Mutating a nanobody against an archaeal PRC-barrel protein

The target was a PRC-barrel domain-containing protein from Archaea, possibly a single domain of it: MSGKEAIPRSKLIGMQVYNPDGTYVGKIEDLAFIPGEKEILVKVRDRYGRSTDVEWDNLGGVGDIVILKEKVEVKPPPEKEKVICPTCGKPATYIQQYKRWYCYNCKKYL

The starting design was a 125-residue nanobody: QVQLVESGGGSVQAGGSLRLSCAASGRSISDYLMAWFRQAPGKERENVAVITTSGHFTYYAESVKGRFTISRDNAKNTVYLQMNSLKPEDTAVYYCAALRLNGENFLDLFNYDYWGQGTQVTVSS

Predicted complex (target, then binder):
């Protein structure tokens, strides 16, 4: 049986990461290593601009997107926090009815 | 730009099967994540199944796992939903939808860019 192909770091950077339930986690921005250890951490930047570490072993599948084996929670920021739409760079508006951030320029929820 | 037309709906007895087709035109669906949603009378539209652009990953709502299979044929610009072991609670209008995925929650119906007009599926006891 043929083995899996190696995936270069450059292909992983910028890939979208999703939980098994279809929720978005963020984009891979870097890989990190702890000196003296063989553990690989995947640095993922969420839609609010915050970085989260995902363990390499939690990558369930890598294709046109990355699907995680186990869910990583992405908590929305507090209502008072200023939130910037990652797509267009304009401020997003908190919609109280849905408790979600909305970008009027892109016409979609974050 | 992308037009989606569903077909293959109809009436069937419980335990039966149907295969839905979603023919796309205007653009290739090769760059789009494709999904089936359904809406029963008096209920909110809900996700049924999702297939990524490459077809490597699929998602199914818990209520249809093991019974429904989503597939795509990019060369024919078409998406399918094979529905087996149908139950009366599967009665709904089924909608095909397309999303150019860029950080959207792909289960959130408000994120989808294009929608078909729907096809009725009716499952009788």
């Amino acid at each position: 049986m043929s083995g899996k192909e190696a995936i270069p770091r450059s292909k992983l950077i910028g890939m979208q990461v999703y939980n098994p339930d279809g929720t978005y986690v963020g984009k891979i921005e870097d890989l990190a290593f702890i000196p003296g250890e063989k553990e690989i951490l995947v640095k993922v930047r969420d839609r609010y601009g915050r970085s989260t570490d995902v363990e390499w072993d939690n990558l369930g599948g890598v294709g046109d997107i990355v699907i995680l084996k186990e869910k990583v929670e992405v908590k929305p920021p507090p209502e008072k926090e200023k939130v910037i739409c990652p797509t267009c760079g304009k401020p997003a508006t908190y919609i109280q009815q849905y408790k979600r951030w909305y970008c009027y320029n892109c016409k979609k929820y974050l | 730009q992308v037009q989606l037309v569903e077909s293959g709906g109809g009436s069937v007895q419980a335990g039966g099967s149907l295969r839905l087709s979603c023919a796309a035109s205007g653009r290739s669906i090769s760059d789009y994540l494709m999904a089936w949603f359904r809406q029963a009378p008096g209920k909110e539209r809900e996700n049924v199944a999702v297939i990524t652009t490459s077809g490597h990953f699929t998602y199914y709502a818990e209520s249809v796992k093991g019974r429904f299979t989503i597939s795509r044929d990019n060369a024919k610009n078409t998406v399918y939903l094979q529905m087996n072991s149908l139950k009366p609670e599967d009665t709904a209008v089924y909608y095909c939808a397309a999303l150019r995925l860029n950080g959207e929650n792909f289960l959130d119906l408000f994120n989808y860019d294009y929608w078909g007009q729907g096809t009725q599926v009716t499952v009788s006891s």

Numbering runs sequentially along each chain, without an antibody scheme. All structures and outcomes here were predicted by computation, and none was checked by experiment.

The nanobody sat on the target through two loops. In CDR2, Thr53 and Ser54 hydrogen-bonded to target Asp64, while Thr52, Phe57 and Tyr59 lay against target Ile65, Ile67 and Asp21, respectively. In CDR3, Leu101, Gly103, Asn105 and Phe106 covered the target's stretch from Gln16 to Thr23, and Glu104 and Asp108 formed salt bridges with target Lys108 and Arg100. Each round was compared with the reference, the best design up to that point.

Round 1. L101F made the modelled interaction far weaker. Leu101 had rested on target Tyr18 and Ile65, with a backbone hydrogen bond to Gln16. The variant had no reliable pose, so poor accommodation of the rigid ring is only an inference.

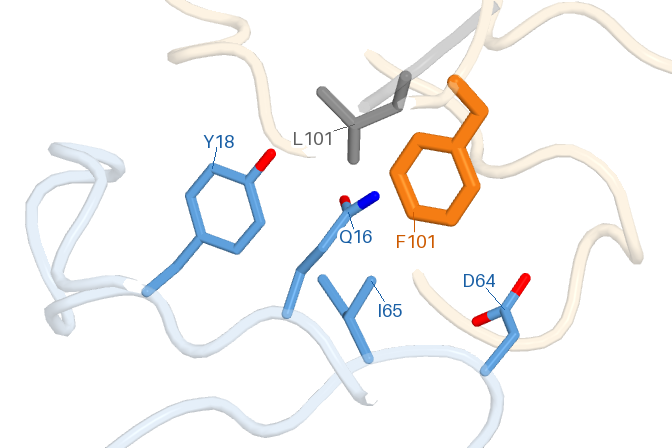
L101F beside target Gln16, Tyr18 and Ile65, with the old side chain gray, the new one orange and target residues blue. Dashes in these pictures mark polar contacts in a single prediction; the text follows the consensus of the predictions, so the two can differ.

Round 2. With T52R, the modelled interaction weakened sharply. Thr52 had fitted against target Ile65, and the variant could not be placed with confidence. A long, charged side chain probably suited that nonpolar contact poorly.

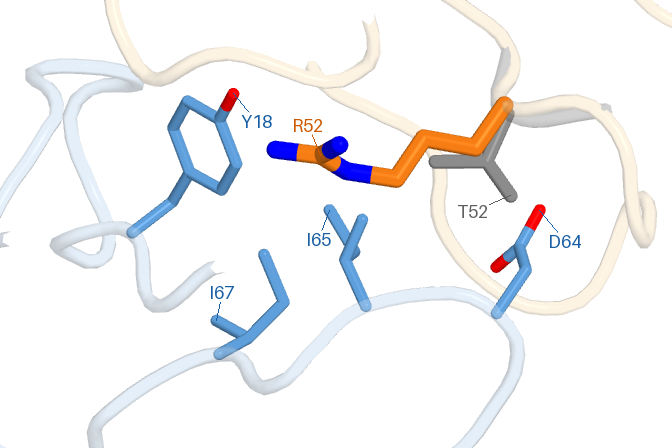
T52R laid onto the earlier design's pose, near target Asp64, Ile65 and Ile67.

Round 3. G103L also left the modelled interaction much weaker. The backbone of Gly103 had hydrogen-bonded to target Gln16 and Tyr18. No dependable pose emerged with leucine, perhaps because that close approach needed glycine's small size or flexibility.

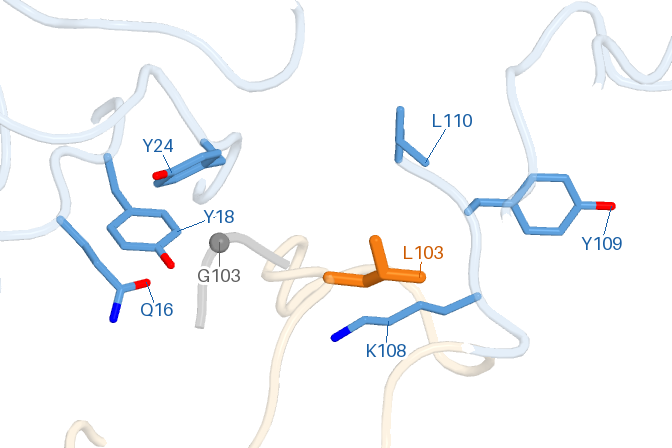
G103L overlaid on the earlier design's pose, near target Gln16, Tyr18 and Tyr24.

Round 4. F57E/N105L greatly weakened the modelled interaction. Phe57 had leaned on target Ile67 and Asn105 on target Thr23, but the variant's placement was uncertain. Putting a charge against isoleucine was a plausible cost, although the two mutations could not be separated.

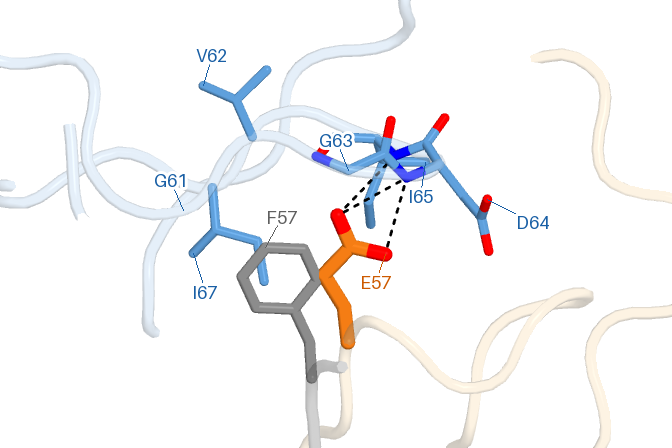
F57E with target Val62, Ile65 and Ile67.

Round 5. E104Y strengthened the modelled interaction and became the reference. In place of glutamate's salt bridge to target Lys108, tyrosine lay against target Lys108 and Arg47 and hydrogen-bonded to Arg47 and Thr87. Its ring likely suited the long aliphatic stems of the basic residues while still offering a polar tip. Binder Asn102, Asn105 and Asn111 also gained hydrogen bonds to target Arg47, Tyr24 and Lys108, respectively.

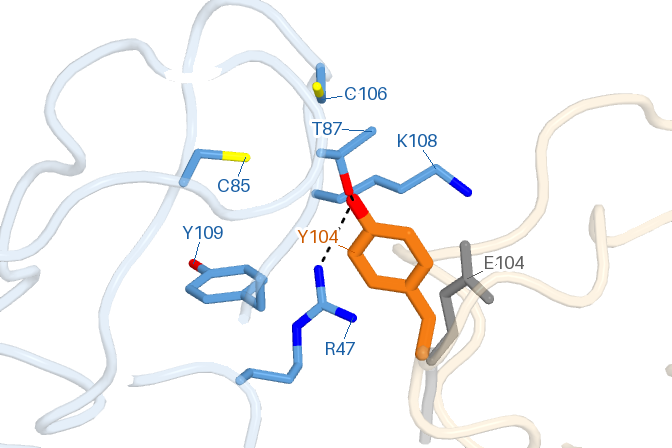
E104Y among target Arg47, Thr87 and Lys108.

Round 6. H56R gave a weaker modelled interaction. Like histidine, arginine sat against target Gly63, and it added a hydrogen bond to the backbone of target Val62. These contacts did not explain the decline.

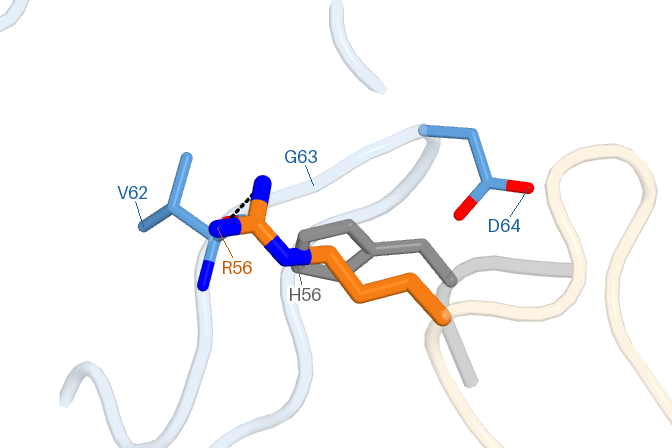
H56R next to target Val62, Gly63 and Asp64.

Round 7. After F106P, the modelled interaction was far weaker. Phe106 had covered target Tyr18 and Gly22 and shared a backbone hydrogen bond with Gly22. Proline has neither an aromatic ring nor an amide hydrogen, which may be why no convincing pose was found.

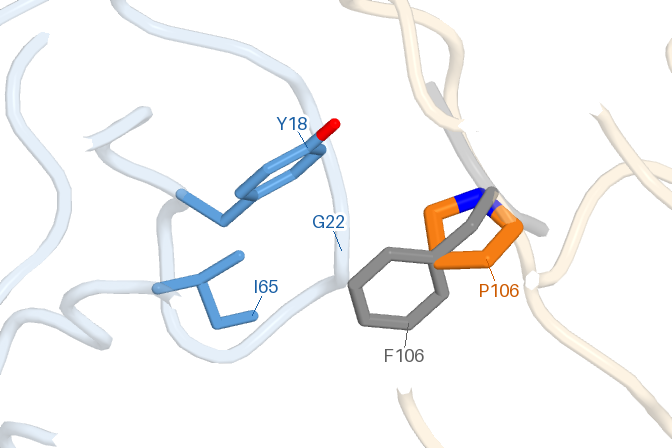
F106P with target Tyr18, Gly22 and Ile65.

Round 8. S54G/L107T made the modelled interaction stronger, and both mutations joined Tyr104 in the reference. Position 54 lost its side-chain contacts with target Asp64 but kept its backbone hydrogen bond, and Gly55 and His56 formed new hydrogen bonds to the same residue. Glycine may have let CDR2 curl around the carboxylate. Thr107 only grazed target Asp21, where leucine had rested. Binder Thr53 lost a hydrogen bond to Asp64, and Asn102 and Tyr104 lost theirs to target Arg47. Neither mutation could be credited alone.

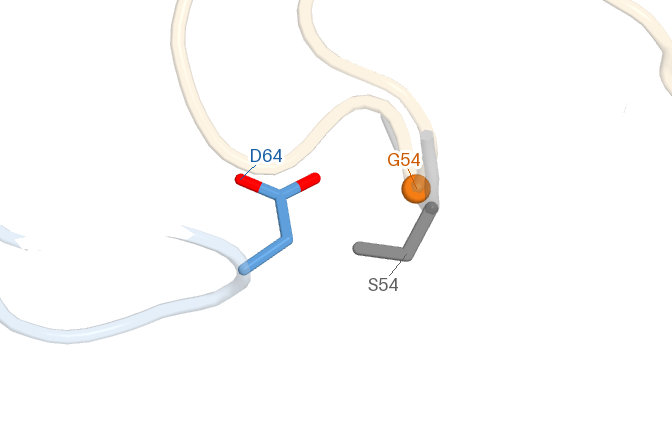
S54G beside target Asp64.

Round 9. H56R/N111Y weakened the modelled interaction severely. Arg56 stayed against target Gly63 but lost histidine's contacts with Asp64. Tyr111 gave up asparagine's backbone hydrogen bond to target Lys108 and merely brushed target Arg47, Lys90 and Pro91. The Gly55 and Tyr104 hydrogen bonds to target Asp64 and Thr87 also disappeared, as did the salt bridge from binder Asp113 to Lys108, suggesting that both loops had been disturbed.

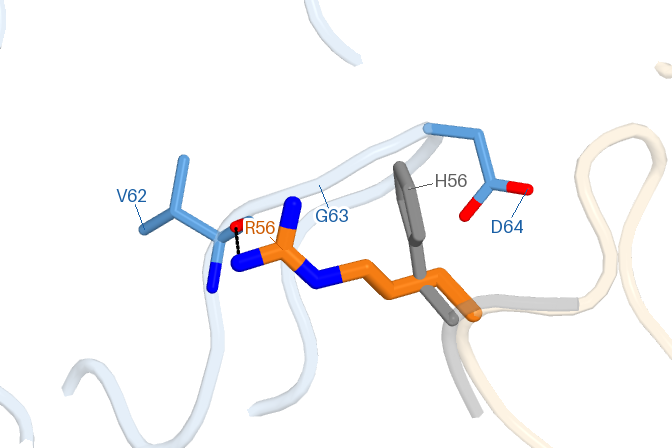
H56R with target Val62, Gly63 and Asp64.

Round 10. Y104I/T107L produced a weaker modelled interaction. Isoleucine still touched target Lys108 but lacked tyrosine's hydrogen bonds to target Thr87 and Tyr18. Leu107 returned to target Asp21, and binder Asn102 and Asn111 gained contacts, while Thr52, His56 and Tyr59 each lost one. The missing hydroxyl may have mattered, but its effect was not isolated.

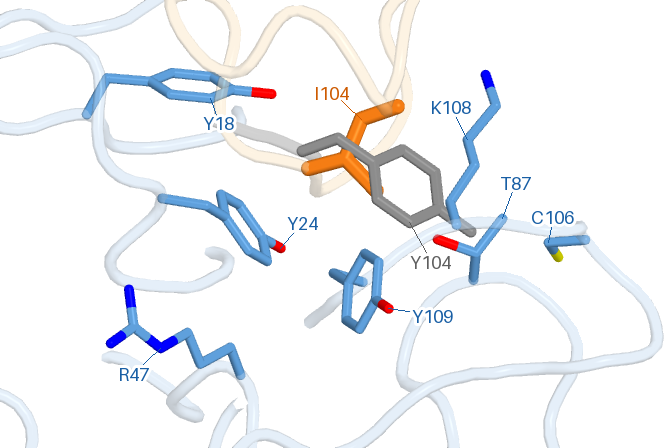
Y104I near target Tyr18, Thr87 and Lys108.

Round 11. H56R, alone on the current reference, weakened the modelled interaction. Arginine lay against target Gly63 and Asp64 without histidine's hydrogen bonds to Asp64. Opposite charge was evidently not enough, and the compact ring may simply have fitted this turn better. The loss was smaller than in round 9, implying that N111Y had added to it there.

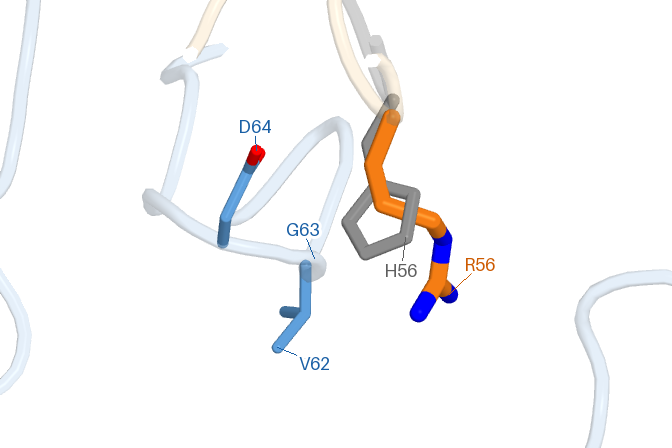
H56R alongside target Gly63 and Asp64.

Round 12. The modelled interaction became much weaker with G103S/D113E. Ser103 hydrogen-bonded to target Gln16 and Tyr24 through its side chain, replacing glycine's backbone bond to Gln16. Glu113 kept the salt bridge to target Lys108 and also lay against it. The contacts gave no clear cause, although a need for glycine at 103 would agree with round 3.

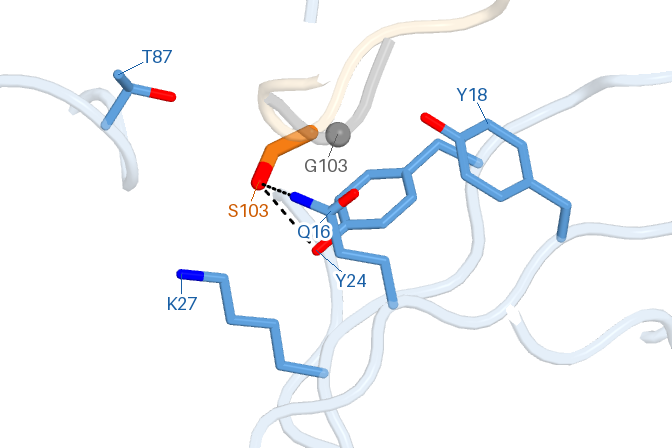
G103S among target Gln16, Tyr18 and Tyr24.

Round 13. L99F/Y104W led to a far weaker modelled interaction. Position 99 traded a glancing contact with target Lys108 for one with target Tyr18. Tryptophan kept the backbone bond to Tyr18 and spread over target Cys85, Lys108, Tyr109 and Leu110, but lost the hydrogen bond to Thr87. As in round 10, losing that bond accompanied a decline, though a second mutation again clouded the cause.

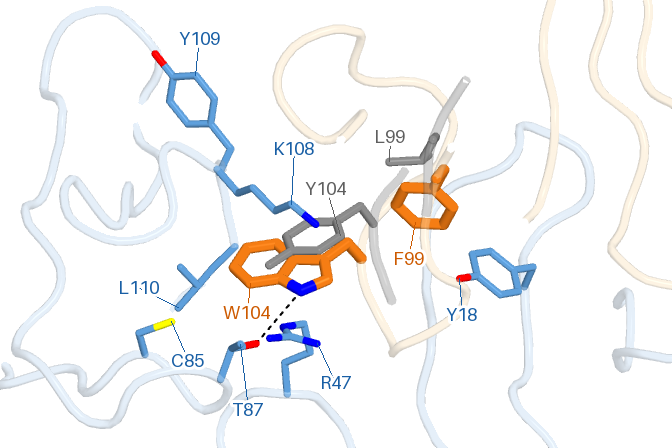
Y104W and L99F near target Tyr18, Thr87, Lys108 and Leu110.

Round 14. T53W left the modelled interaction essentially unchanged and was not kept. Threonine had scarcely reached target Asp64, whereas tryptophan lay across Asp64 and Ile65, and binder Thr52, His56 and Asn111 gained contacts too. The site apparently tolerated bulk without rewarding it.

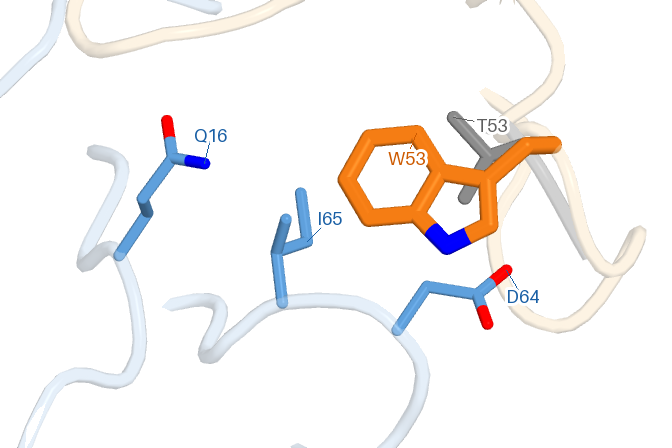
T53W against target Asp64 and Ile65.

Round 15. L101P/N102V yielded a stronger modelled interaction, and the pair entered the reference. Pro101 gave up leucine's contacts with target Gln16, Tyr18 and Ile65 and only skimmed target Lys108. Val102 settled onto Gln16 and Tyr18, whereas asparagine had made little contact. Binder Arg100 gained a backbone hydrogen bond to Lys108 and Asn111 nestled against it, while Gly103 lost its bond to Gln16. Proline may have reshaped the loop so that valine took over leucine's nonpolar role, but neither was tested alone.

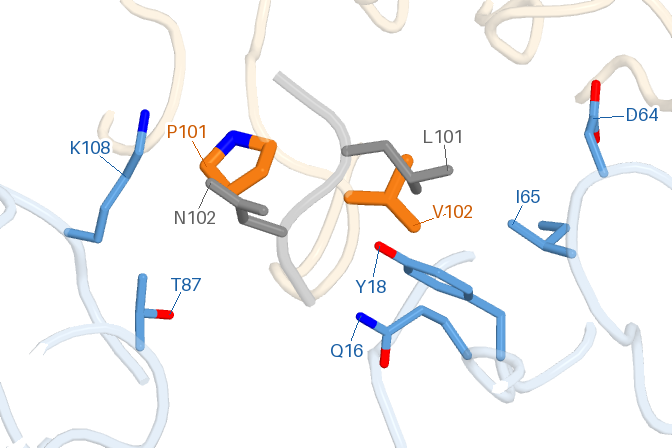
N102V and L101P near target Gln16, Tyr18, Ile65 and Lys108.

Round 16. G55L/D108T made the modelled interaction far weaker. Leu55 lost glycine's backbone hydrogen bond to target Asp64 and made no stable contact. Thr108 touched target Arg100 but could not form aspartate's salt bridge. Binder Thr53 regained a bond to Asp64, but His56 lost contacts there and binder Arg100 lost its bond to target Lys108. Either mutation could have been responsible.

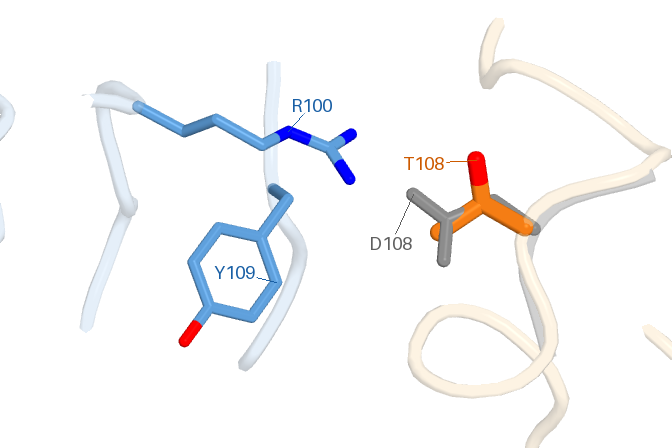
D108T with target Arg100 and Tyr109.

The best design came from round 15 and carried S54G/L101P/N102V/E104Y/L107T. Its modelled interaction was far stronger than the starting design's, and its interface was predicted with confidence.

Final sequence: QVQLVESGGGSVQAGGSLRLSCAASGRSISDYLMAWFRQAPGKERENVAVITTGGHFTYYAESVKGRFTISRDNAKNTVYLQMNSLKPEDTAVYYCAALRPVGYNFTDLFNYDYWGQGTQVTVSS

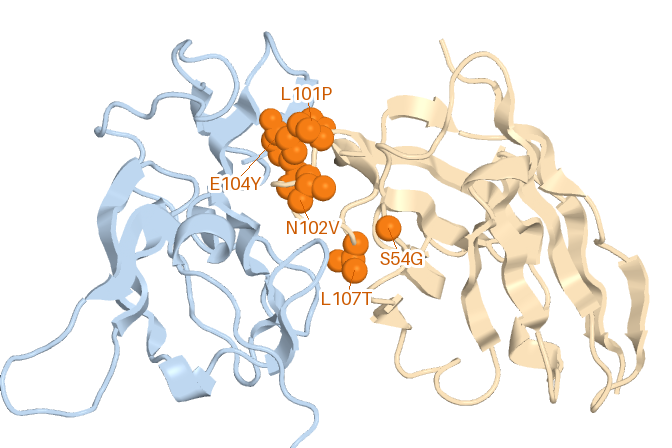
The whole final complex, with the target pale blue, the binder pale orange and side chains that differ from the start as orange spheres.

The predictions favored a binder that held three areas of this target. Around target Asp64, they favored a compact CDR2 turn of Gly54, Gly55 and His56 offering backbone hydrogen bonds, with Thr52 and aromatic Phe57 covering target Ile65 and Ile67. Around target Tyr18, they favored nonpolar cover from Val102, paired with Pro101, and from Phe106, with glycine at 103 and Asn105 bonding to the target's Tyr24 backbone. Around target Lys108, they favored tyrosine at 104, whose hydroxyl reached target Thr87, supported by Asn111 and by salt bridges from binder Asp113 to Lys108 and binder Asp108 to target Arg100.

The predictions argued against arginine at binder positions 52 and 56, phenylalanine at 101, leucine at 103, proline at 106 and probably tyrosine at 111. Other replacements at 55, 57, 99, 103, 104, 105, 108 and 113 fared poorly but were tried only in pairs. Added bulk or extra contacts alone did not reliably strengthen the modelled interaction.